Reading a nanobody interface with the toxin RelE

A leucine projects from a loop of the addiction module toxin RelE of Oceanicoccus sagamiensis, and the starting nanobody meets both its greasy side chain and its polar backbone. Beside it lie largely nonpolar strands, flanked by helices that bear acidic residues. Every structure and binding outcome described here is a computational prediction, not a measurement.

Target sequence: MKKFAFVNDAAEREYKGLPVDIQDEFGKDLRRIQYGQNPELVIRHLNSLGAGVVELKINGSPAFRCVYVVKYLDTVVVLHSFTKTTNGVDRQAMKVAEQRLKELKAAL

Starting nanobody sequence: QVQLVETGGGLVQPGGSLRLSCTASGFTFSSDMMTWYRQAPGKQRELVAVIFPSLGTTNYTDSVRGRFTISRDNTKNMVYLQMNSLKPEDTAVYYCNVQKNTSWGQGTQVTVSS

Structure prediction before any mutation:
Amino acid sequence: MKKFAFVNDAAEREYKGLPVDIQDEFGKDLRRIQYGQNPELVIRHLNSLGAGVVELKINGSPAFRCVYVVKYLDTVVVLHSFTKTTNGVDRQAMKVAEQRLKELKAAL
Amino acid sequence: QVQLVETGGGLVQPGGSLRLSCTASGFTFSSDMMTWYRQAPGKQRELVAVIFPSLGTTNYTDSVRGRFTISRDNTKNMVYLQMNSLKPEDTAVYYCNVQKNTSWGQGTQVTVSS
């Protein structure tokens, strides 16, 4: 079974700032991933940010996202969680996740 | 500017124990991932242990797993490395670092010798 972490305190605050039912839905899938199971939510592979980077999606008005990486340290690492503010690609959110991934990798 | 100071190294017999300490100024350990590294002469610096913020999830390189324990005390802004069952192959200069810091401290020498 994989371990679980937030990459930094900001990633944790973002996640805990989501509505509680959204935290619970993402949490169920993050736990499945820890046990080596597939998530049940809609996902998007973010291979351009890095190998093993995946976005969990909860659609709606508003829509929510949780970006994690599973490649390092036998740990599911949450990089960035956010409420969608635009249609289409959220470029700022991708920059945040990418920077945090770089910081994680630099520490290895 | 972050400054890192490692202490607690020394000369110890095989099977012995040491506790290393890492202090930082200009940075709060609780908000970021913290890592211990080591470097033996003529070798590259290698990861030893990592502790993640908040939940305190830890991980270790295989050669030290079960013998070394990383921990932190957020009230003192300190990170520790408890080293038990020390072996000659653990001989190295030990460094701590954080994700955002590009400068290294002087490190602390650990020598495990009969």

Numbering runs sequentially along each chain, not by an antibody scheme. Mutations are always in the binder, whose variable loops are CDR1, CDR2 and CDR3. Each design is built from and compared with the best so far, called the working design.

We begin with S31A+S54T+L55V. In CDR1, S31 rests on target D9 and forms a backbone-to-backbone hydrogen bond with it. In CDR2, S54 hydrogen-bonds to target E12, and L55 lies against target F4 and F6. The predicted verdict is a loss. T54 bonds to both D9 and E12, but A31 lacks the backbone bond and the shorter V55 leaves the aromatic residues. These losses may outweigh the added polar contact, and the starting design stays.

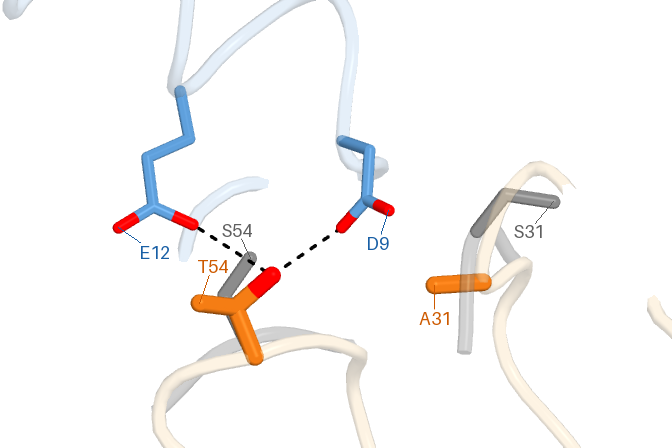
S54T and S31A near target D9 and E12, with old side chains gray, new ones orange and target residues blue. Dashes in these pictures mark polar contacts in a single prediction; the discussion ignores those that don't recur across predictions.

Q99M changes a CDR3 glutamine that leans on target E103. When modeled, it appears to enhance binding. M99 keeps E103 and also reaches target V7 and L104, although binder M33 lets go of target A107 and binder V50 of target L73. A flexible nonpolar chain probably suits the valine and leucine better than an amide does. Q99M enters the working design.

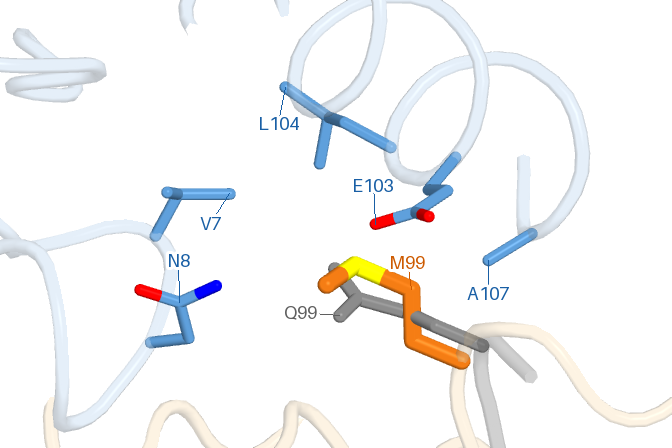
Q99M among target V7, E103, L104 and A107.

M33F+K100R alters CDR1's M33, which touches target L104, and CDR3's K100, which touches target E103. The prediction is greatly impaired binding. Binder R100 still meets E103, F33 adds target A107 and V50 regains target L73, but M99 loses target V7 and L104, and F52 also loses V7. The rigid ring may displace its neighbors, though its effect is not isolated.

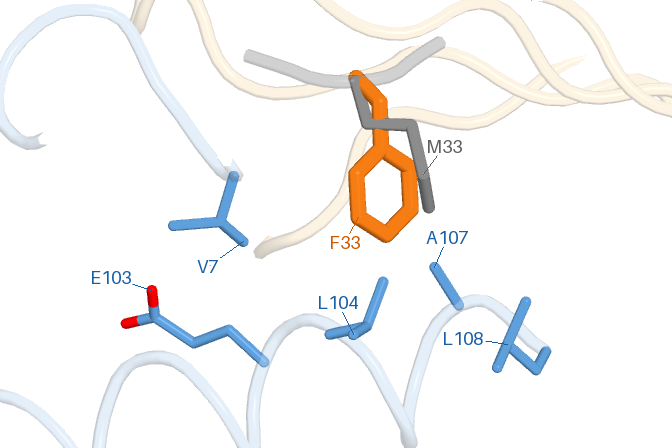
M33F beside target V7, L104 and A107.

N101S changes a CDR3 residue with no lasting target contact. Bearing this mutation, the binder is predicted to bind less strongly. S101 makes no stable contact either. Elsewhere, M99 gains target A107, while S31 loses its backbone bond to target D9 and F52 loses target V7, suggesting an indirect effect through loop shape.

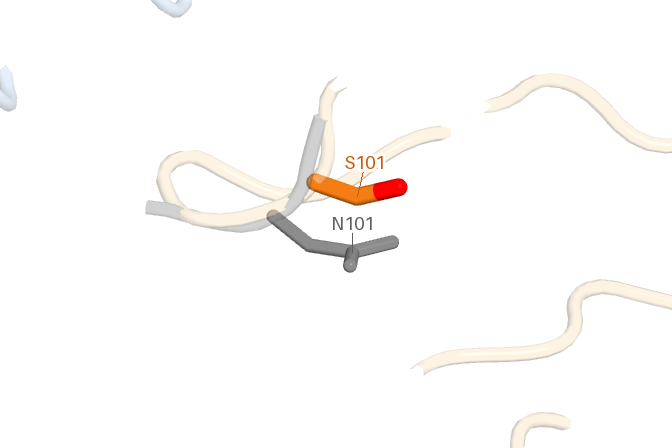
N101S, with no target residue near enough to draw.

F52I+N59E changes CDR2. F52 nestles among target A5, V7, L73, V77 and L104, while N59 rests on L73 and hydrogen-bonds to its backbone and to target T75. In the computation, the pair appears to compromise binding severely. No reliable bound arrangement emerges, so new contacts cannot be read. Isoleucine may underfill the ring's space, and glutamate's side chain cannot donate a hydrogen bond as asparagine's does.

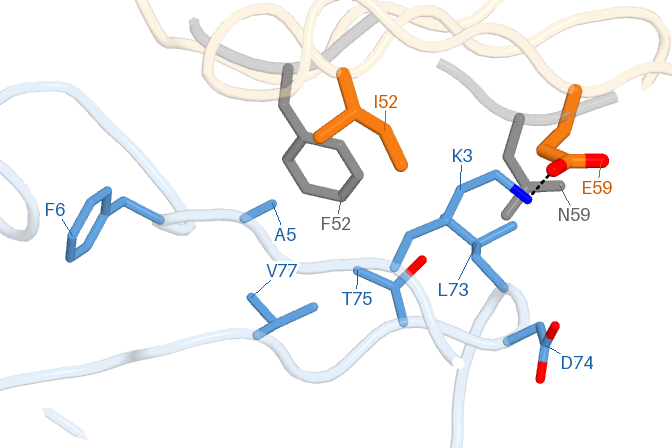
F52I and N59E near target A5, L73, T75 and V77.

In S30Q+S54N+N59R, the original S30 of CDR1 only grazes target D9, S54 bonds to target E12, and N59 holds target L73 and T75. What this combination produces is much weaker predicted binding. The binder's placement becomes uncertain. Arginine might be too long for the site or be repelled by target K3, but the other mutations could contribute.

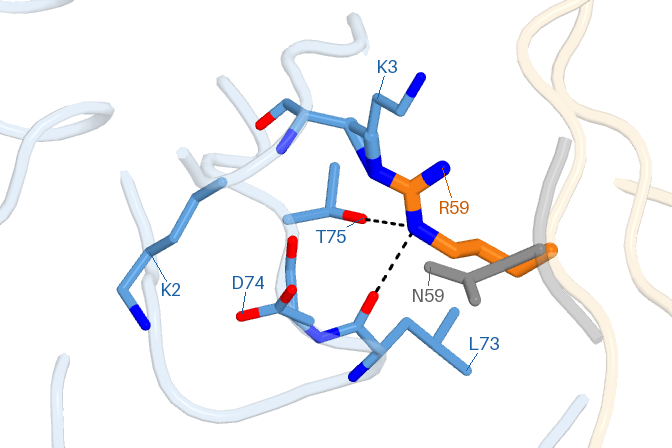
N59R near target K3, L73, D74 and T75.

S54M replaces only the serine that bonds to target E12. The computed verdict is a loss. M54 lies against target D9 and E12 without the hydrogen bond, which suggests that a hydroxyl serves this acidic spot better than added nonpolar surface.

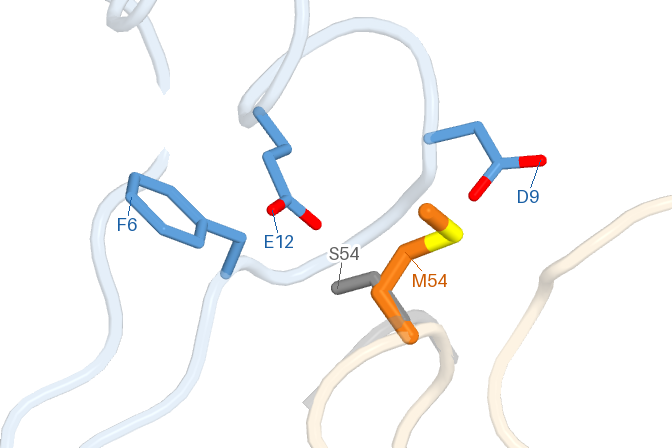
S54M beside target F6, D9 and E12.

S31F+F52Y+N59L involves S31's backbone bond to target D9, F52's seat around target A5 and V77, and N59's bonds to target L73 and T75. As modeled, it appears to impair binding greatly. The complex is too uncertain to assign contacts. Tyrosine may bring a hydroxyl into nonpolar surroundings, and leucine cannot reproduce asparagine's side-chain bonds.

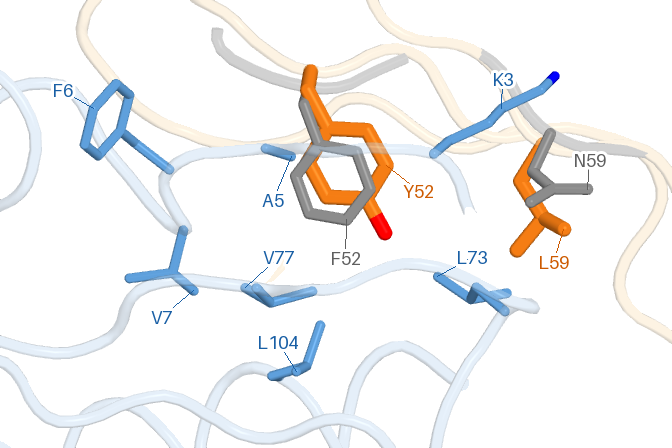
F52Y and N59L laid onto the earlier design's pose, near target A5, V7, L73 and V77.

P53V+L55T+T57A runs along CDR2. P53 touches target V7 and N8, L55 covers target F4 and F6, and T57 lies along target K3, F4 and A5, bonding to the F4 backbone. The model returns sharply impaired binding. It finds no dependable docking, plausibly because proline's rigidity, leucine's reach and the hydroxyl at position 57 disappear together.

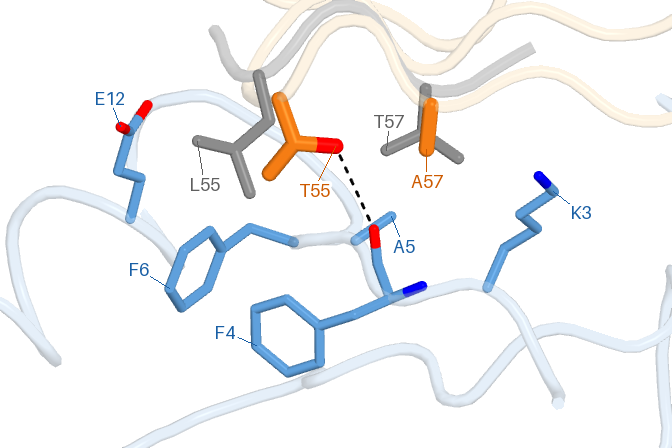
L55T and T57A along target K3, F4, A5 and F6.

T57Y+M99D+K100D replaces T57 on the target's F4 strand, M99 against target V7, E103 and L104, and K100 against E103. With these mutations, the binder is expected to bind far less strongly. Its position is unresolved. Aspartates near E103 could be repelled, and tyrosine could crowd the strand.

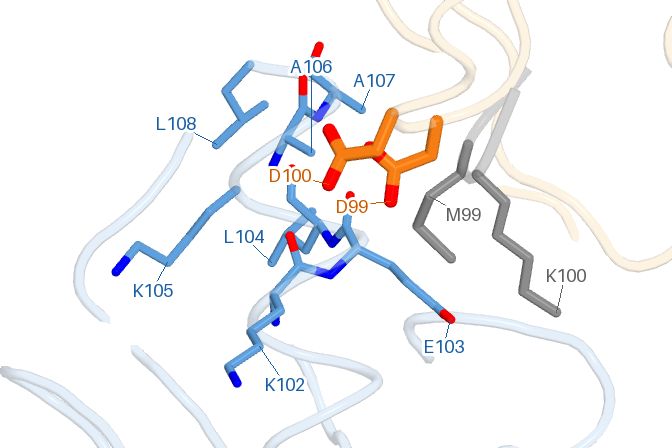
M99D and K100D laid onto the earlier design's pose, near target E103, L104 and A107.

Next is D32Y+K100N+N101S. D32 in CDR1 brushes target N8, K100 rests on target E103, and N101 has no regular partner. The combination appears to boost predicted binding. N100 still touches E103, while Y32 and S101 make no persistent contact, so the contacts do not explain the gain. All three join Q99M in the working design, even though N101S alone is unfavorable in the earlier background.

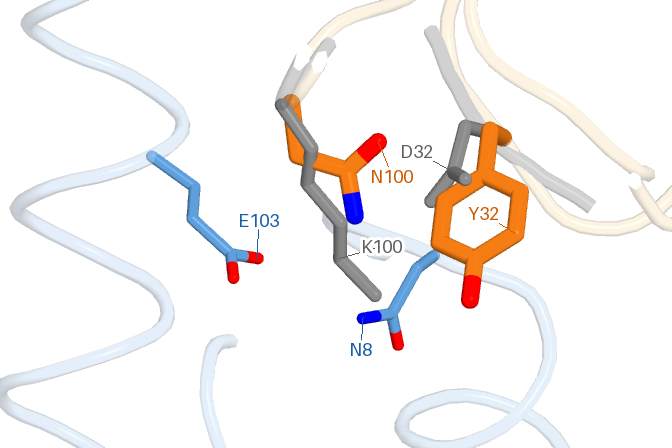
K100N and D32Y with target N8 and E103.

P53T+S54G+T58R changes P53, now against target N8, S54, bonded to target E12, and T58, whose backbone bonds to target K3. The modeled result is weaker binding. R58 keeps the backbone bond, which needs no particular side chain, but T53 and G54 only skim the target, and L55 loses target F4 and F6. Removing proline and adding glycine may loosen the whole turn.

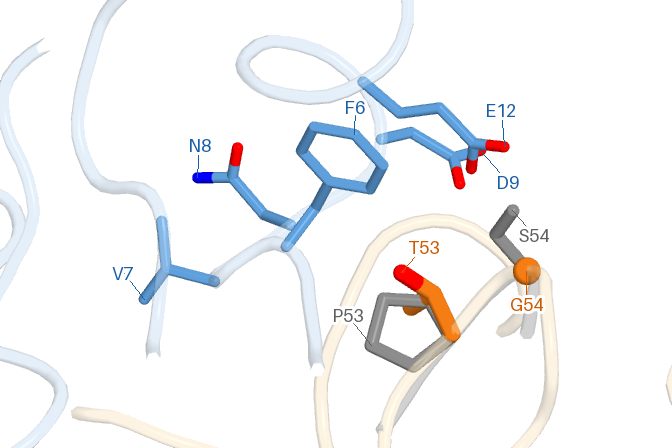
P53T and S54G near target F6, N8, D9 and E12.

P53E changes just the proline against target N8. The predicted verdict is a large loss. No trustworthy bound geometry is found. Glutamate frees a constrained backbone and brings negative charge near target D9, and either could be costly.

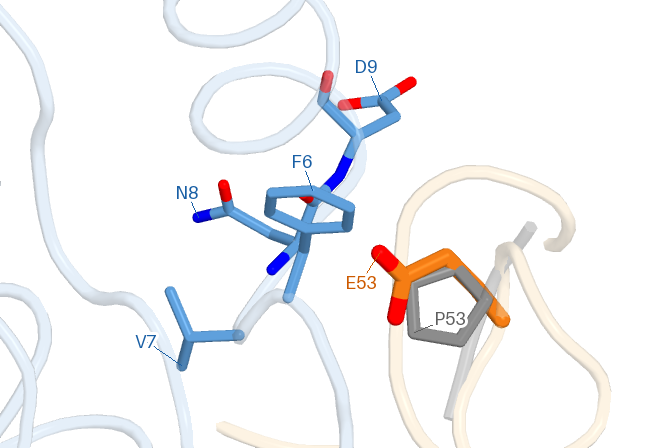
P53E beside target V7, N8 and D9.

F52L+T57D+T58S replaces F52 in the target's nonpolar patch, T57 bonded to the target F4 backbone, and T58 bonded to target K3. In the model, this appears to impair binding heavily. The binder cannot be placed with confidence. Leucine offers less surface than phenylalanine, and aspartate lacks threonine's hydrogen-bond donor, which together may undermine the grip on the strand.

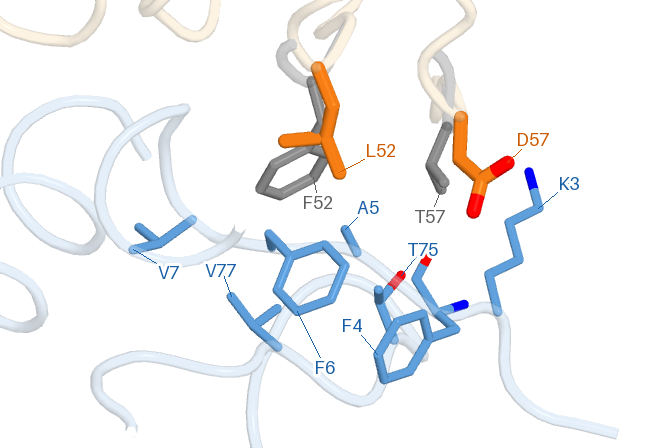
F52L and T57D laid onto the earlier design's pose, near target K3, F4, A5 and V77.

M33Q+T35I+P53L alters M33 on target L104, CDR1's T35 at the edge of target A107, and P53 on target N8. The computation gives strongly impaired binding. It leaves the new contacts unknown. Proline's removal again accompanies a loss, though a polar glutamine beside L104 might also matter.

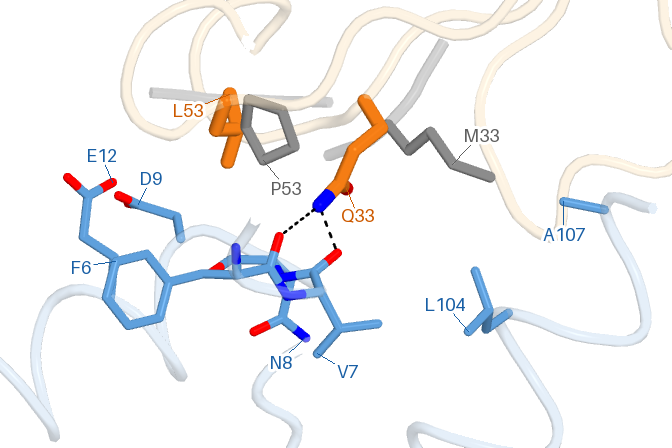
P53L and M33Q near target V7, N8, L104 and A107.

In T35L+N59H, the outgoing T35 scarcely reaches target A107, and N59 rests on target L73 and bonds to its backbone. Carrying this pair, the binder is predicted to bind more strongly. L35 now sits against A107 and H59 preserves both kinds of L73 contact, although F52 loses target L104. Leucine's longer nonpolar reach is a plausible reason, but neither mutation is tested alone. Both enter the working design.

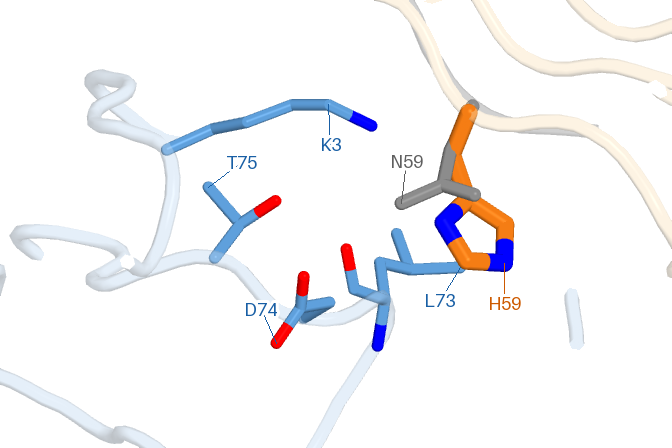
N59H beside target K3, L73, D74 and T75.

L55N+T57N changes L55, on target F4 and F6, and T57, which touches target K3 and A5 and bonds to the F4 backbone. By prediction, it appears to compromise binding badly. N57 retains the bond but not the packing, N55 has no consistent contact, and F52 loses target V7. The hydrogen bond seems insufficient without the nonpolar contact around it.

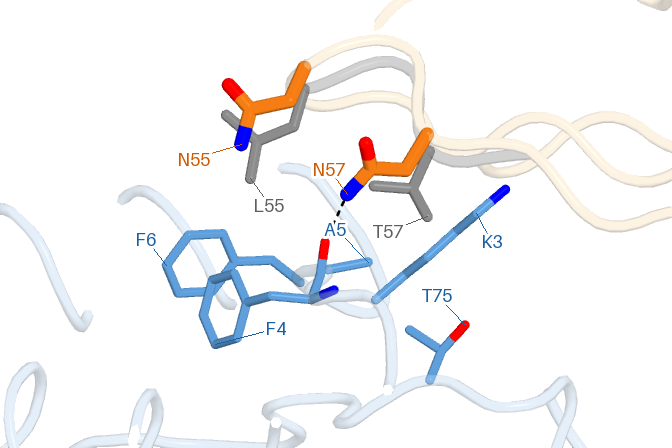
T57N and L55N along target K3, F4, A5 and F6.

T57W+H59W+M99K replaces T57 on the target's F4 strand, H59 on target L73, and M99 among target V7, E103 and L104. What it produces in the model is far weaker binding. No clear binding mode remains. The tryptophans may be too bulky, and lysine's charge may suit V7 and L104 poorly despite the nearby glutamate.

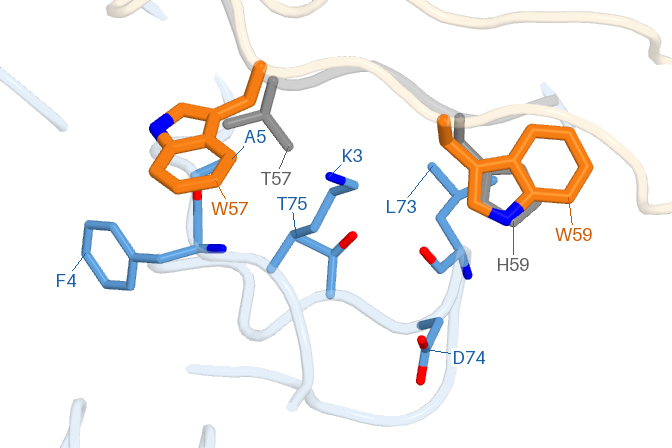
T57W and H59W near target K3, F4, L73 and T75.

S54N+H59M changes S54, bonded to target E12, and H59, bonded to the target L73 backbone. The computed verdict is a large loss. N54 bonds to target D9 and E12, while M59 touches target K3, L73 and D74 but makes no backbone bond. That missing bond is a likely cost, though the larger residue at 54 may contribute.

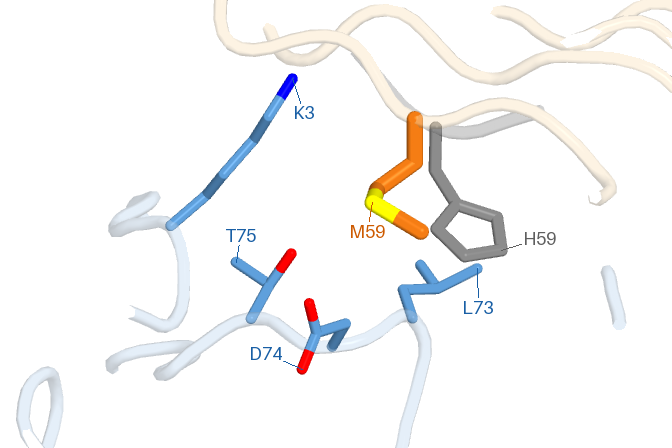
H59M beside target K3, L73 and D74.

The best design overall carries D32Y+T35L+N59H+Q99M+K100N+N101S. It is predicted to bind far better than the starting nanobody, and its interface is modeled with confidence.

Final sequence: QVQLVETGGGLVQPGGSLRLSCTASGFTFSSYMMLWYRQAPGKQRELVAVIFPSLGTTHYTDSVRGRFTISRDNTKNMVYLQMNSLKPEDTAVYYCNVMNSTSWGQGTQVTVSS

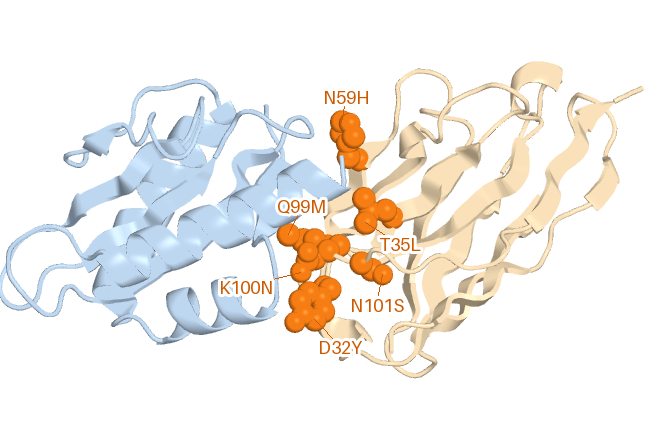
The final complex, with the target pale blue, the binder pale orange and side chains that differ from the start as orange spheres.

Against this target, the predictions favor a CDR2 that keeps its shape and nonpolar contacts. That means phenylalanine at 52 against target A5, V7, L73 and V77, proline at 53 by target N8, and leucine at 55 over target F4 and F6. Around these they favor compact hydrogen-bonding residues: serine at 54 for target E12, threonine at 57 for the target F4 backbone, and histidine or asparagine at 59 for the target L73 backbone. Binder S31 and T58 add bonds through their own backbones to target D9 and K3.

Along the target helix bearing E103, L104 and A107, the predictions favor nonpolar, nonaromatic side chains: methionine at binder 33 and 99, and leucine at 35. In the final model, binder N100 also hydrogen-bonds to E103, and framework Y37 to the A107 backbone. Only Q99M is shown to help on its own, so the other additions are best regarded as sets.

The predictions disfavor replacing the proline, enlarging residue 54, shortening 55 or making it polar, and putting bulky rings at 33 or 57 or a charge at 99, though most of this evidence comes from combined mutations. Extra contacts do not reliably improve predicted binding when existing packing or backbone hydrogen bonds are lost in exchange.